Q: How does a nanobody grip a site where acidic helices run beside strands carrying aromatic, aliphatic and charged side chains?

A: It has to cover nonpolar surface without leaving charges or backbone groups stripped of water and unpaired. The target here is a bacterial DNA repair protein. All the structures and binding outcomes we discuss are computed, not measured.

Q: I have both sequences, numbered sequentially along each chain rather than by an antibody scheme.

Target: MKNILQYKGYAGNVQFDPDDMIFYGRVMGMKKAHIAYEGKTVDDLVKDFRDAIDDYLNMCAEDGIEPEKPFKGTFNLRLDPELHKRLVVNAADQGMTLNAFVKGILEKSTAEGHRAG

Starting nanobody: EVQLVESGGGLVKPGGSLRLSCAASGFTSSIRAMAWFRQAPGKEREFVSAIVGGVVTFYADSVKGRFTISRDNAKNSLYLQMNSLRAEDTAVYYCAADRHFVIGDPMEYWGQGTLVTVSS

Here is the predicted structure of the unmutated complex.
Amino acid sequence: MKNILQYKGYAGNVQFDPDDMIFYGRVMGMKKAHIAYEGKTVDDLVKDFRDAIDDYLNMCAEDGIEPEKPFKGTFNLRLDPELHKRLVVNAADQGMTLNAFVKGILEKSTAEGHRAG
Amino acid sequence: EVQLVESGGGLVKPGGSLRLSCAASGFTSSIRAMAWFRQAPGKEREFVSAIVGGVVTFYADSVKGRFTISRDNAKNSLYLQMNSLRAEDTAVYYCAADRHFVIGDPMEYWGQGTLVTVSS
């Protein structure tokens, strides 16, 4: 993925604000902790991203708090009713739970990205 | 030595607006995160909004589109513009600050709070 920073299991986006001429972003997948970073250069941005995560983890350790994990493996998905039906039927045809069937599809679709050609 | 002083609370009718201010003193230039939290009677304190650095803002789902956070870095002041107020917005509002980029509960510094009452 382009424009995604990764560090110690956290992923964050990168955006540019042309009014302030600054790069910025936030760690994705967090509900309780809010981690943000900014920098005027790419090097400053990456350093700020890593520093923010290290500061968060150090604070959690000092306070005896388990760090929030951004990717718990669950999420809500809205589907067209017809697609929902097809997934249920296809999973049953293969003797699988809906969750196992969908997980398998997602695994194939996202491993190393899509296979081209 | 660090002090946060909230102001601007009061009584307002549903649908009305208030602007909260937080004056910060005793800080050097190292404060990276400022936030608003609120606590309704009999409830746990909850996150409302935050600003980190100069541009990154966060809002609780319950206030998105109605509240706007802003910060005057030159004056070390934090503001919360609250529009379309509802009875469930009634709470003591707290200003909070942290020297880190991370915003969590608890924050390093807390104000004493300003009461907002939304009632007919």

How does the candidate with p.His100Asn, in CDR3, fare?

A: Predicted binding is weaker than for the starting design. Binder His100 rests against Asp55 on a target helix, whereas the asparagine variant cannot be placed reliably. A smaller polar side chain may offer too little packing surface.

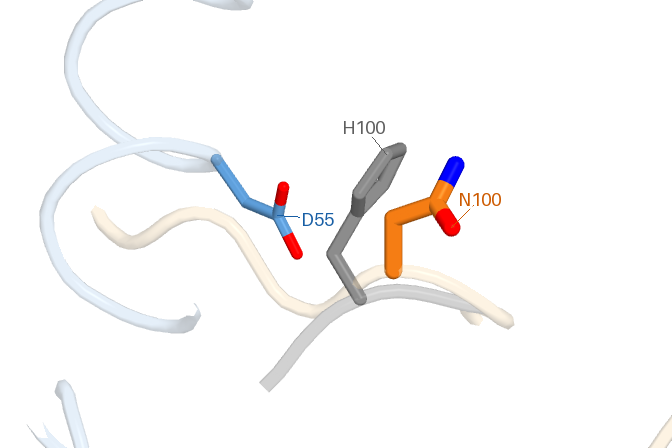
Close-up of p.His100Asn near target Asp55, with the old side chain gray, the new one orange and target residues blue. These views use one predicted model apiece and draw its polar contacts as dashes; the discussion ignores those that don't recur across predictions.

Q: What about p.Gly54Asn, in CDR2?

A: It scores level with the start, which remains the current lead. The backbone hydrogen bond to target Glu38 persists, and asparagine adds packing and another hydrogen bond to that residue. These extra contacts bring no evident gain, perhaps because they replace similar bonds to water.

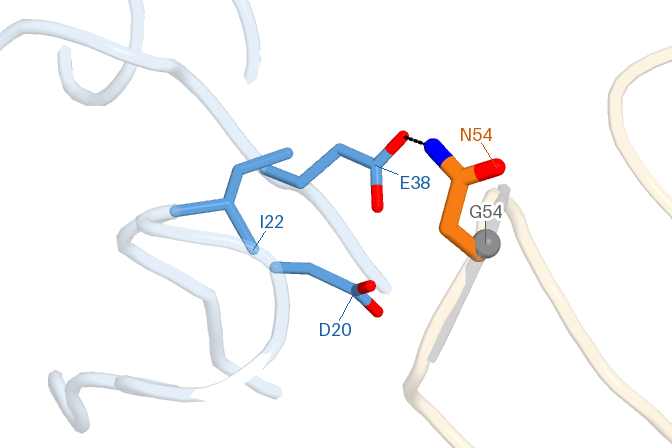
The p.Gly54Asn edit beside target Asp20, Ile22 and Glu38.

Q: And p.Val56Trp in CDR2 together with p.Phe101Val in CDR3?

A: That candidate is predicted to bind worse. In the current lead, Val56 lies against target Tyr24 and Ala36, and Phe101 against target Asp48. The variant has no dependable pose. Tryptophan might crowd the strands, but either edit could be responsible.

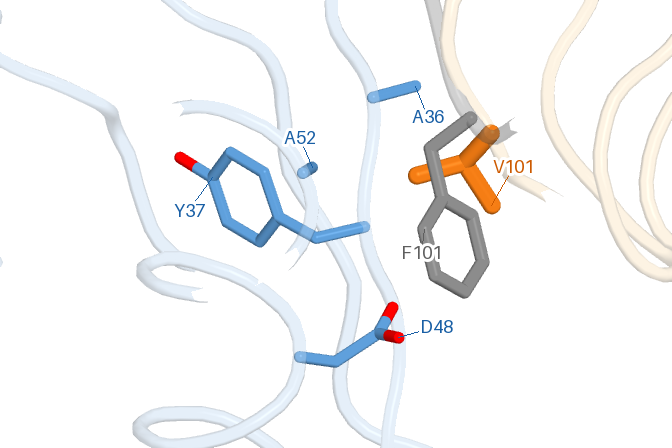
The p.Phe101Val edit with target Ala36, Tyr37, Asp48 and Ala52.

Q: What does p.Phe101Trp do alone?

A: Predicted binding is essentially unchanged, and the edit is not kept. The larger ring meets target Asp51 and Ala52 instead of Asp48, apparently trading one patch of helix for another of similar value.

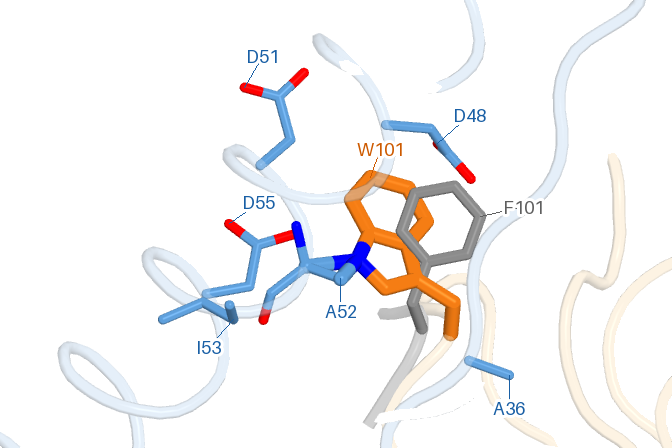
The p.Phe101Trp edit near target Asp48, Asp51, Ala52 and Asp55.

Q: How about p.Arg32Asn, in CDR1?

A: The edit is computed to be unfavorable. Binder Arg32 forms a salt bridge with target Asp48, which short, neutral asparagine cannot reproduce. Losing that charge pair is the likely cause, though the variant's placement is uncertain.

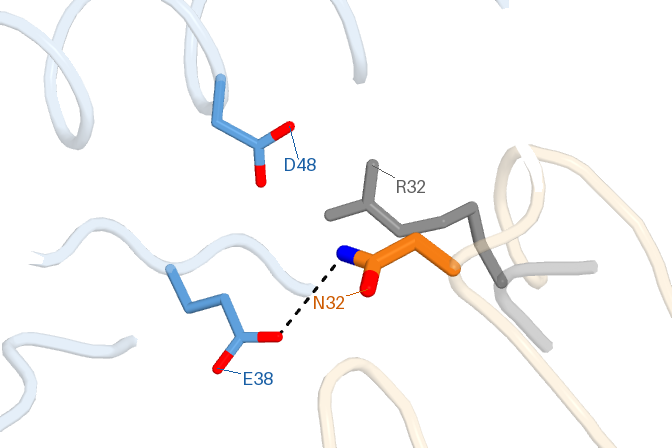
The p.Arg32Asn edit with target Glu38 and Asp48.

Q: What happens with the CDR2 pair p.Val55Gln and p.Val56Phe?

A: It scores below the current lead. The two valines both touch target Tyr24, with Val55 also reaching target Asp20 and Val56 target Ala36. No trustworthy pose emerges for their replacements, so added polarity at one position and added bulk at the other are both suspects.

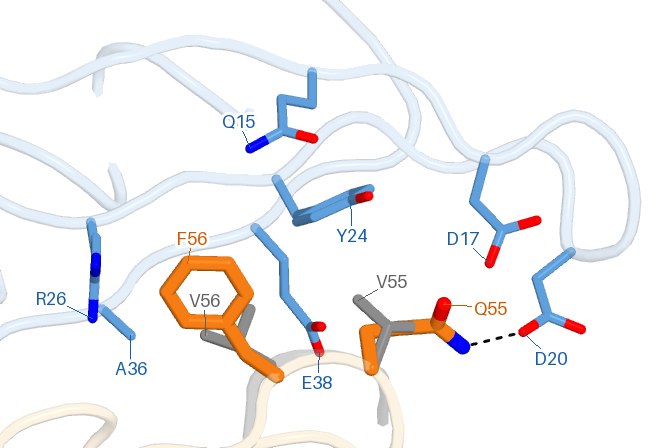
The p.Val55Gln and p.Val56Phe edits among target Asp17, Asp20, Tyr24, Arg26 and Ala36.

Q: And p.Val102Thr, in CDR3?

A: This candidate is predicted to bind worse. Binder Val102 nestles against target Ile35 and Tyr56, between strand and helix. Threonine has a similar shape but swaps a methyl for a hydroxyl. Its contacts are unresolved, but the result suggests that this spot prefers a nonpolar group.

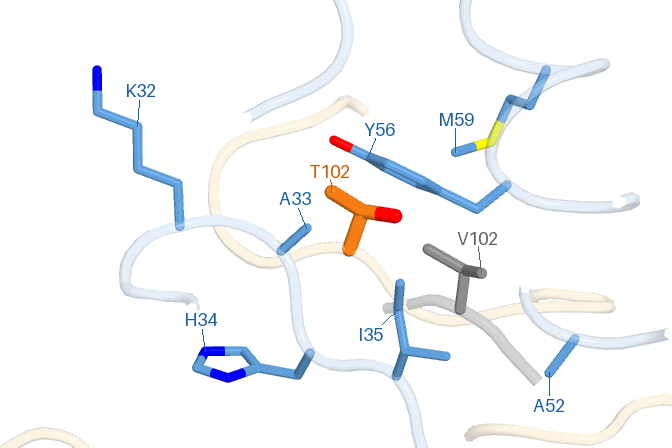
The p.Val102Thr edit near target His34, Ile35, Tyr56 and Met59.

Q: What of p.Phe58Ala in CDR2 with p.Phe101Glu?

A: Predicted binding is weaker. Binder Phe58 covers target Arg26, His34 and Ala36, and alanine removes its ring. Glutamate puts a negative charge where Phe101 meets acidic target Asp48. Either could hurt, and there is no credible structure to help tell them apart.

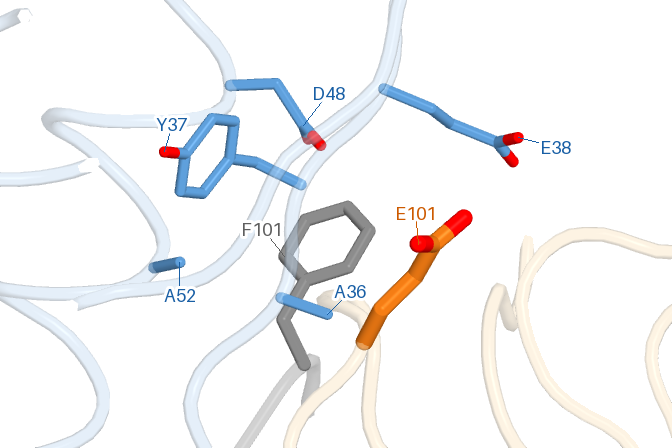
The p.Phe101Glu edit with target Ala36, Glu38, Asp48 and Ala52.

Q: How does p.His100Ile fare?

A: It scores above the start and becomes the current lead. Where histidine touches target Asp55, isoleucine packs against target His34, Tyr56 and Met59. Taken with the asparagine result, this suggests that the position rewards hydrophobic surface more than hydrogen bonding.

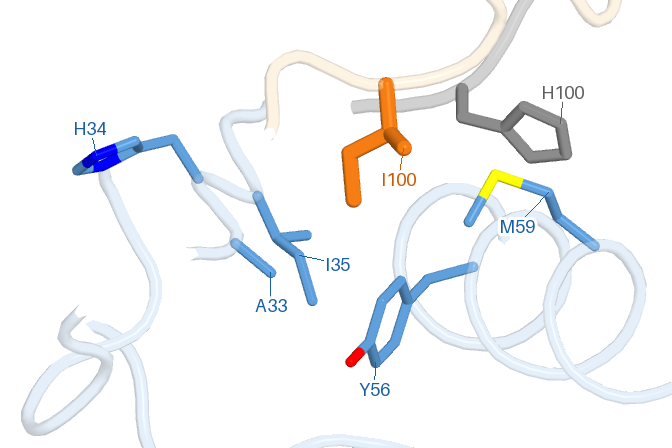
The p.His100Ile edit among target His34, Ile35, Tyr56 and Met59.

Q: On that background, what about p.Thr57Trp and p.Phe58Asp, both in CDR2?

A: Together they are computed to be unfavorable. In the current lead, Thr57 only grazes target Arg26, while Phe58 lies against target Arg26 and His34. Aspartate could in principle pair with that arginine, but the variant's pose is too uncertain to say. The cost may come from the lost phenyl ring or the added tryptophan.

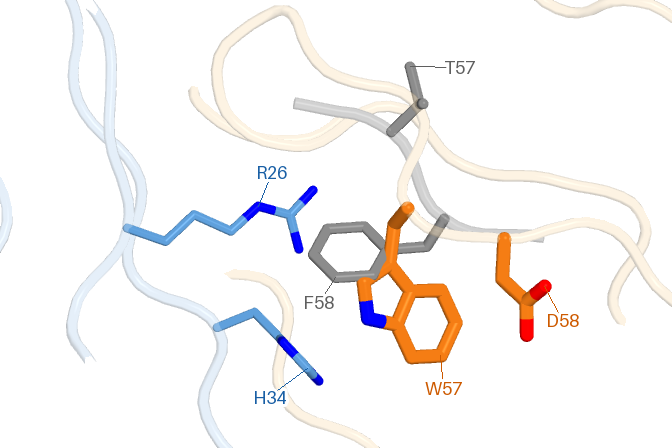
The p.Thr57Trp and p.Phe58Asp edits beside target Arg26 and His34.

Q: And p.Val56Asp combined with p.Arg99Ile in CDR3?

A: The combination is predicted to bind worse. Binder Asp56 gains a salt bridge to target Arg26 but gives up valine's packing against target Tyr24, Arg26 and Ala36. Binder Ile99 keeps arginine's contact with target Met59 and adds target Asp55, but loses the salt bridges to target Glu62 and Asp63. The new contacts apparently fail to repay the losses, though neither edit is isolated.

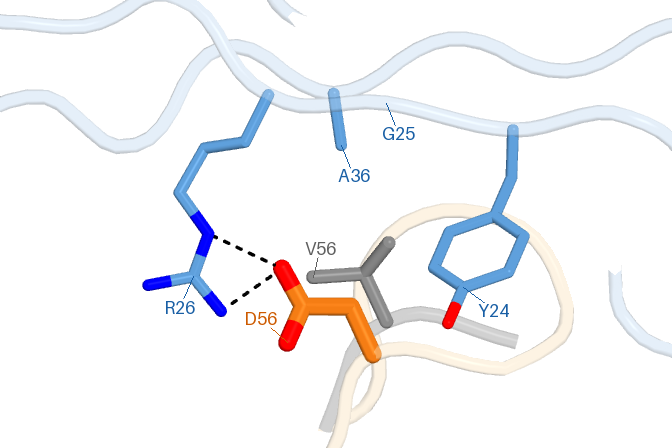
The p.Val56Asp edit with target Tyr24, Gly25, Arg26 and Ala36.

Q: What does p.Val56Met do by itself?

A: It scores below the current lead. Methionine touches the same target residues as valine, Tyr24, Arg26 and Ala36, so the contacts do not explain the drop. Possibly a compact, beta-branched side chain suits this strand surface better than a long, flexible one.

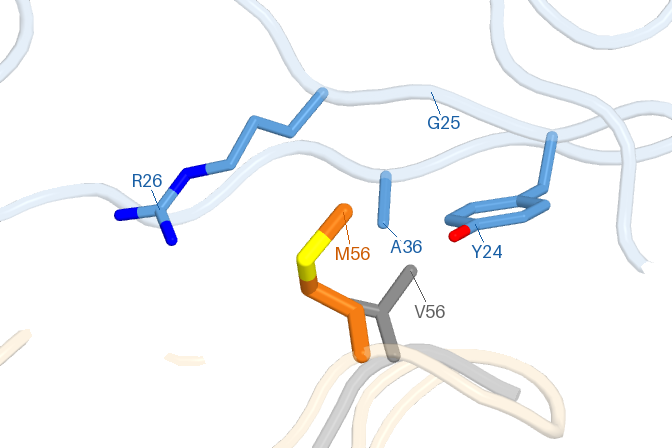
The p.Val56Met edit near target Tyr24, Gly25, Arg26 and Ala36.

Q: How about p.Gly54Ala?

A: Predicted binding stays about the same, so glycine remains. Alanine preserves the backbone hydrogen bond to target Glu38, just as asparagine does, which suggests that the side chain matters little here.

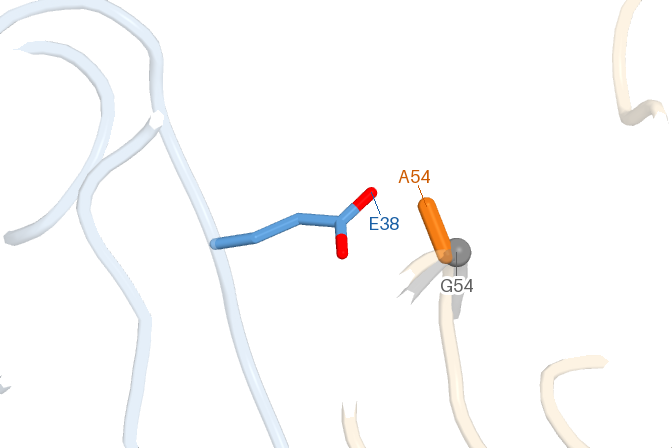
The p.Gly54Ala edit beside target Glu38.

Q: And p.Phe101Ser?

A: Predicted binding is stronger, and the edit joins p.His100Ile in the current lead. Before the edit, Phe101 leans on target His34 and shares a backbone hydrogen bond with it. Serine instead bonds to the backbone of target Ala36 through both its own backbone and its hydroxyl, plausibly fitting the loop to the strand's edge.

The pose also shifts. Binder framework Phe47 gains contact with target His34, binder Val55 with target Asp17, and binder Phe58 with target Ala36. Meanwhile, binder Arg32 loses its contact with target Ala52 and its salt bridge to target Asp55, and binder Arg99 leaves target Met59. The gain may therefore reflect the whole rearrangement.

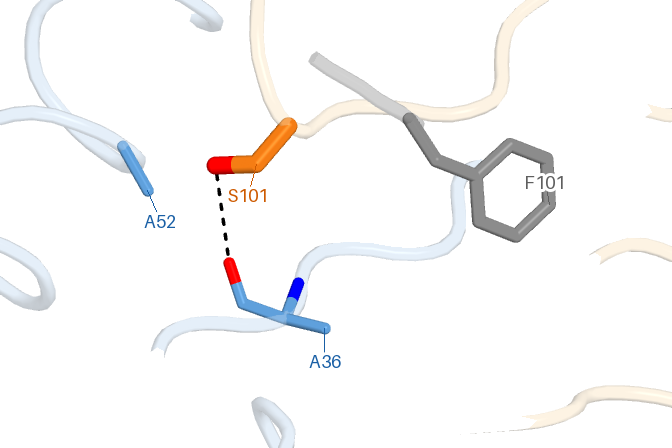
The p.Phe101Ser edit with target Ala36 and Ala52.

Q: What happens with p.Val55Leu?

A: It scores on a par with the current lead and is not carried forward. Valine touches target Asp17, Asp20, Ile22 and Tyr24, while leucine retains only Asp17 and Tyr24. The bond from binder Gly54 to target Glu38 also disappears, so these contacts may be individually dispensable.

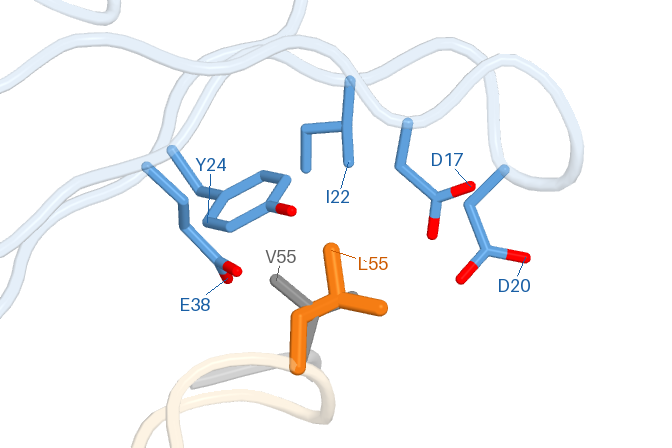
The p.Val55Leu edit among target Asp17, Asp20, Ile22, Tyr24 and Glu38.

Q: What about p.Arg32Lys with p.Phe58Lys?

A: Predicted binding is far weaker. Binder Lys32 merely brushes target Asp48, where arginine makes a salt bridge. Binder Lys58 keeps target His34 but loses phenylalanine's contacts with target Arg26 and Ala36. Binder Phe47 also parts from target His34, and binder Val55 from target Asp17. Positive charge alone seems insufficient to preserve the bridge, although the drop cannot be assigned to one edit.

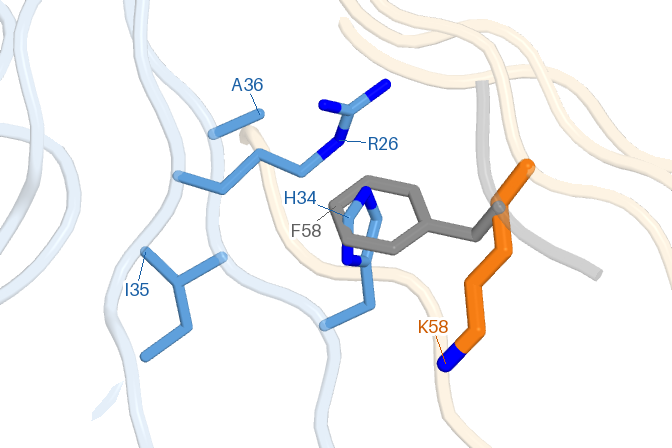
The p.Phe58Lys edit near target Arg26, His34, Ile35 and Ala36.

Q: And p.Val56Thr with p.Ile103Val in CDR3?

A: This candidate is predicted to bind better and becomes the current lead. Binder Thr56 retains valine's contacts with target Arg26 and Ala36 but leaves target Tyr24. Binder Val103, like isoleucine, touches target His34 and pairs with its backbone. The contacts do not account for the gain, and neither edit can take sole credit, though both preserve beta branching.

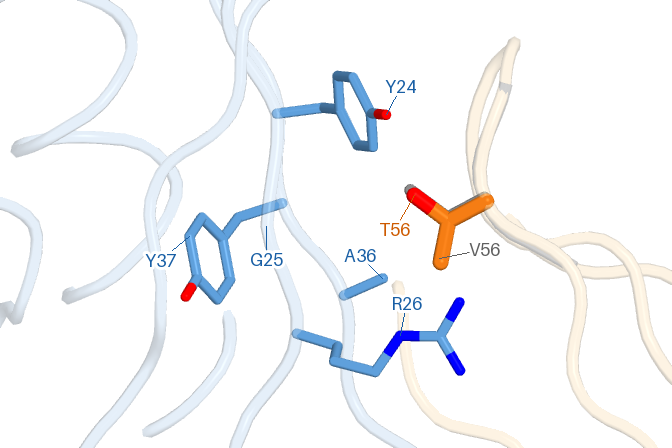
The p.Val56Thr edit with target Tyr24, Arg26, Ala36 and Tyr37.

Q: Which design comes out best overall?

A: That one, carrying p.Val56Thr, p.His100Ile, p.Phe101Ser and p.Ile103Val. It is predicted to bind far better than the start, and its interface is modelled with confidence.

Final nanobody: EVQLVESGGGLVKPGGSLRLSCAASGFTSSIRAMAWFRQAPGKEREFVSAIVGGVTTFYADSVKGRFTISRDNAKNSLYLQMNSLRAEDTAVYYCAADRISVVGDPMEYWGQGTLVTVSS

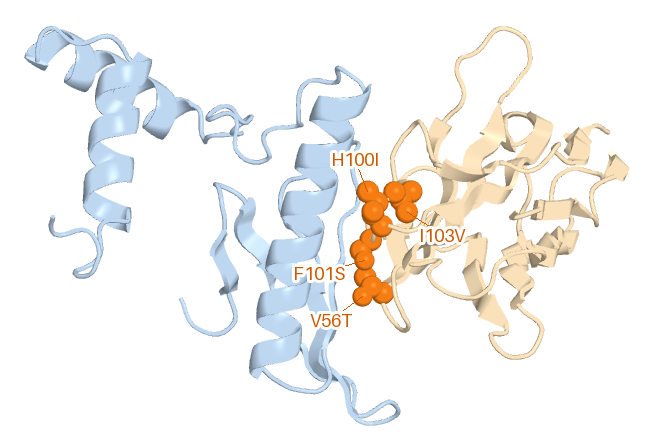
The whole final complex, with the target pale blue, the binder pale orange and side chains that differ from the start as orange spheres.

Q: So what does this target want from a binder?

A: The predictions favor a CDR3 that pairs with the target's strand while presenting nonpolar side chains to its helix. In the final model, binder Ser101 and Val103 make backbone hydrogen bonds to target Ala36 and His34, respectively. Binder Ile100 now rests against target Asp55 and Met59, and binder Val102 against target Ile35 and Tyr56.

Around that loop, they favor binder Arg32 paired with target Asp48, and binder Phe58 spread over target Arg26, His34 and Ala36. Binder position 56 appears to suit a small, beta-branched residue, while 54 and 55 tolerate the modest single edits tried. Binder Phe47, Val52 and the Thr57 backbone complete the interface, though no candidate tests them alone.

The predictions argue against asparagine at binder positions 32 and 100, threonine at 102 and methionine at 56. More tentatively, because the evidence comes from paired edits, they discourage replacing binder Phe58 or Arg99, or putting an aromatic or acidic side chain at binder position 56.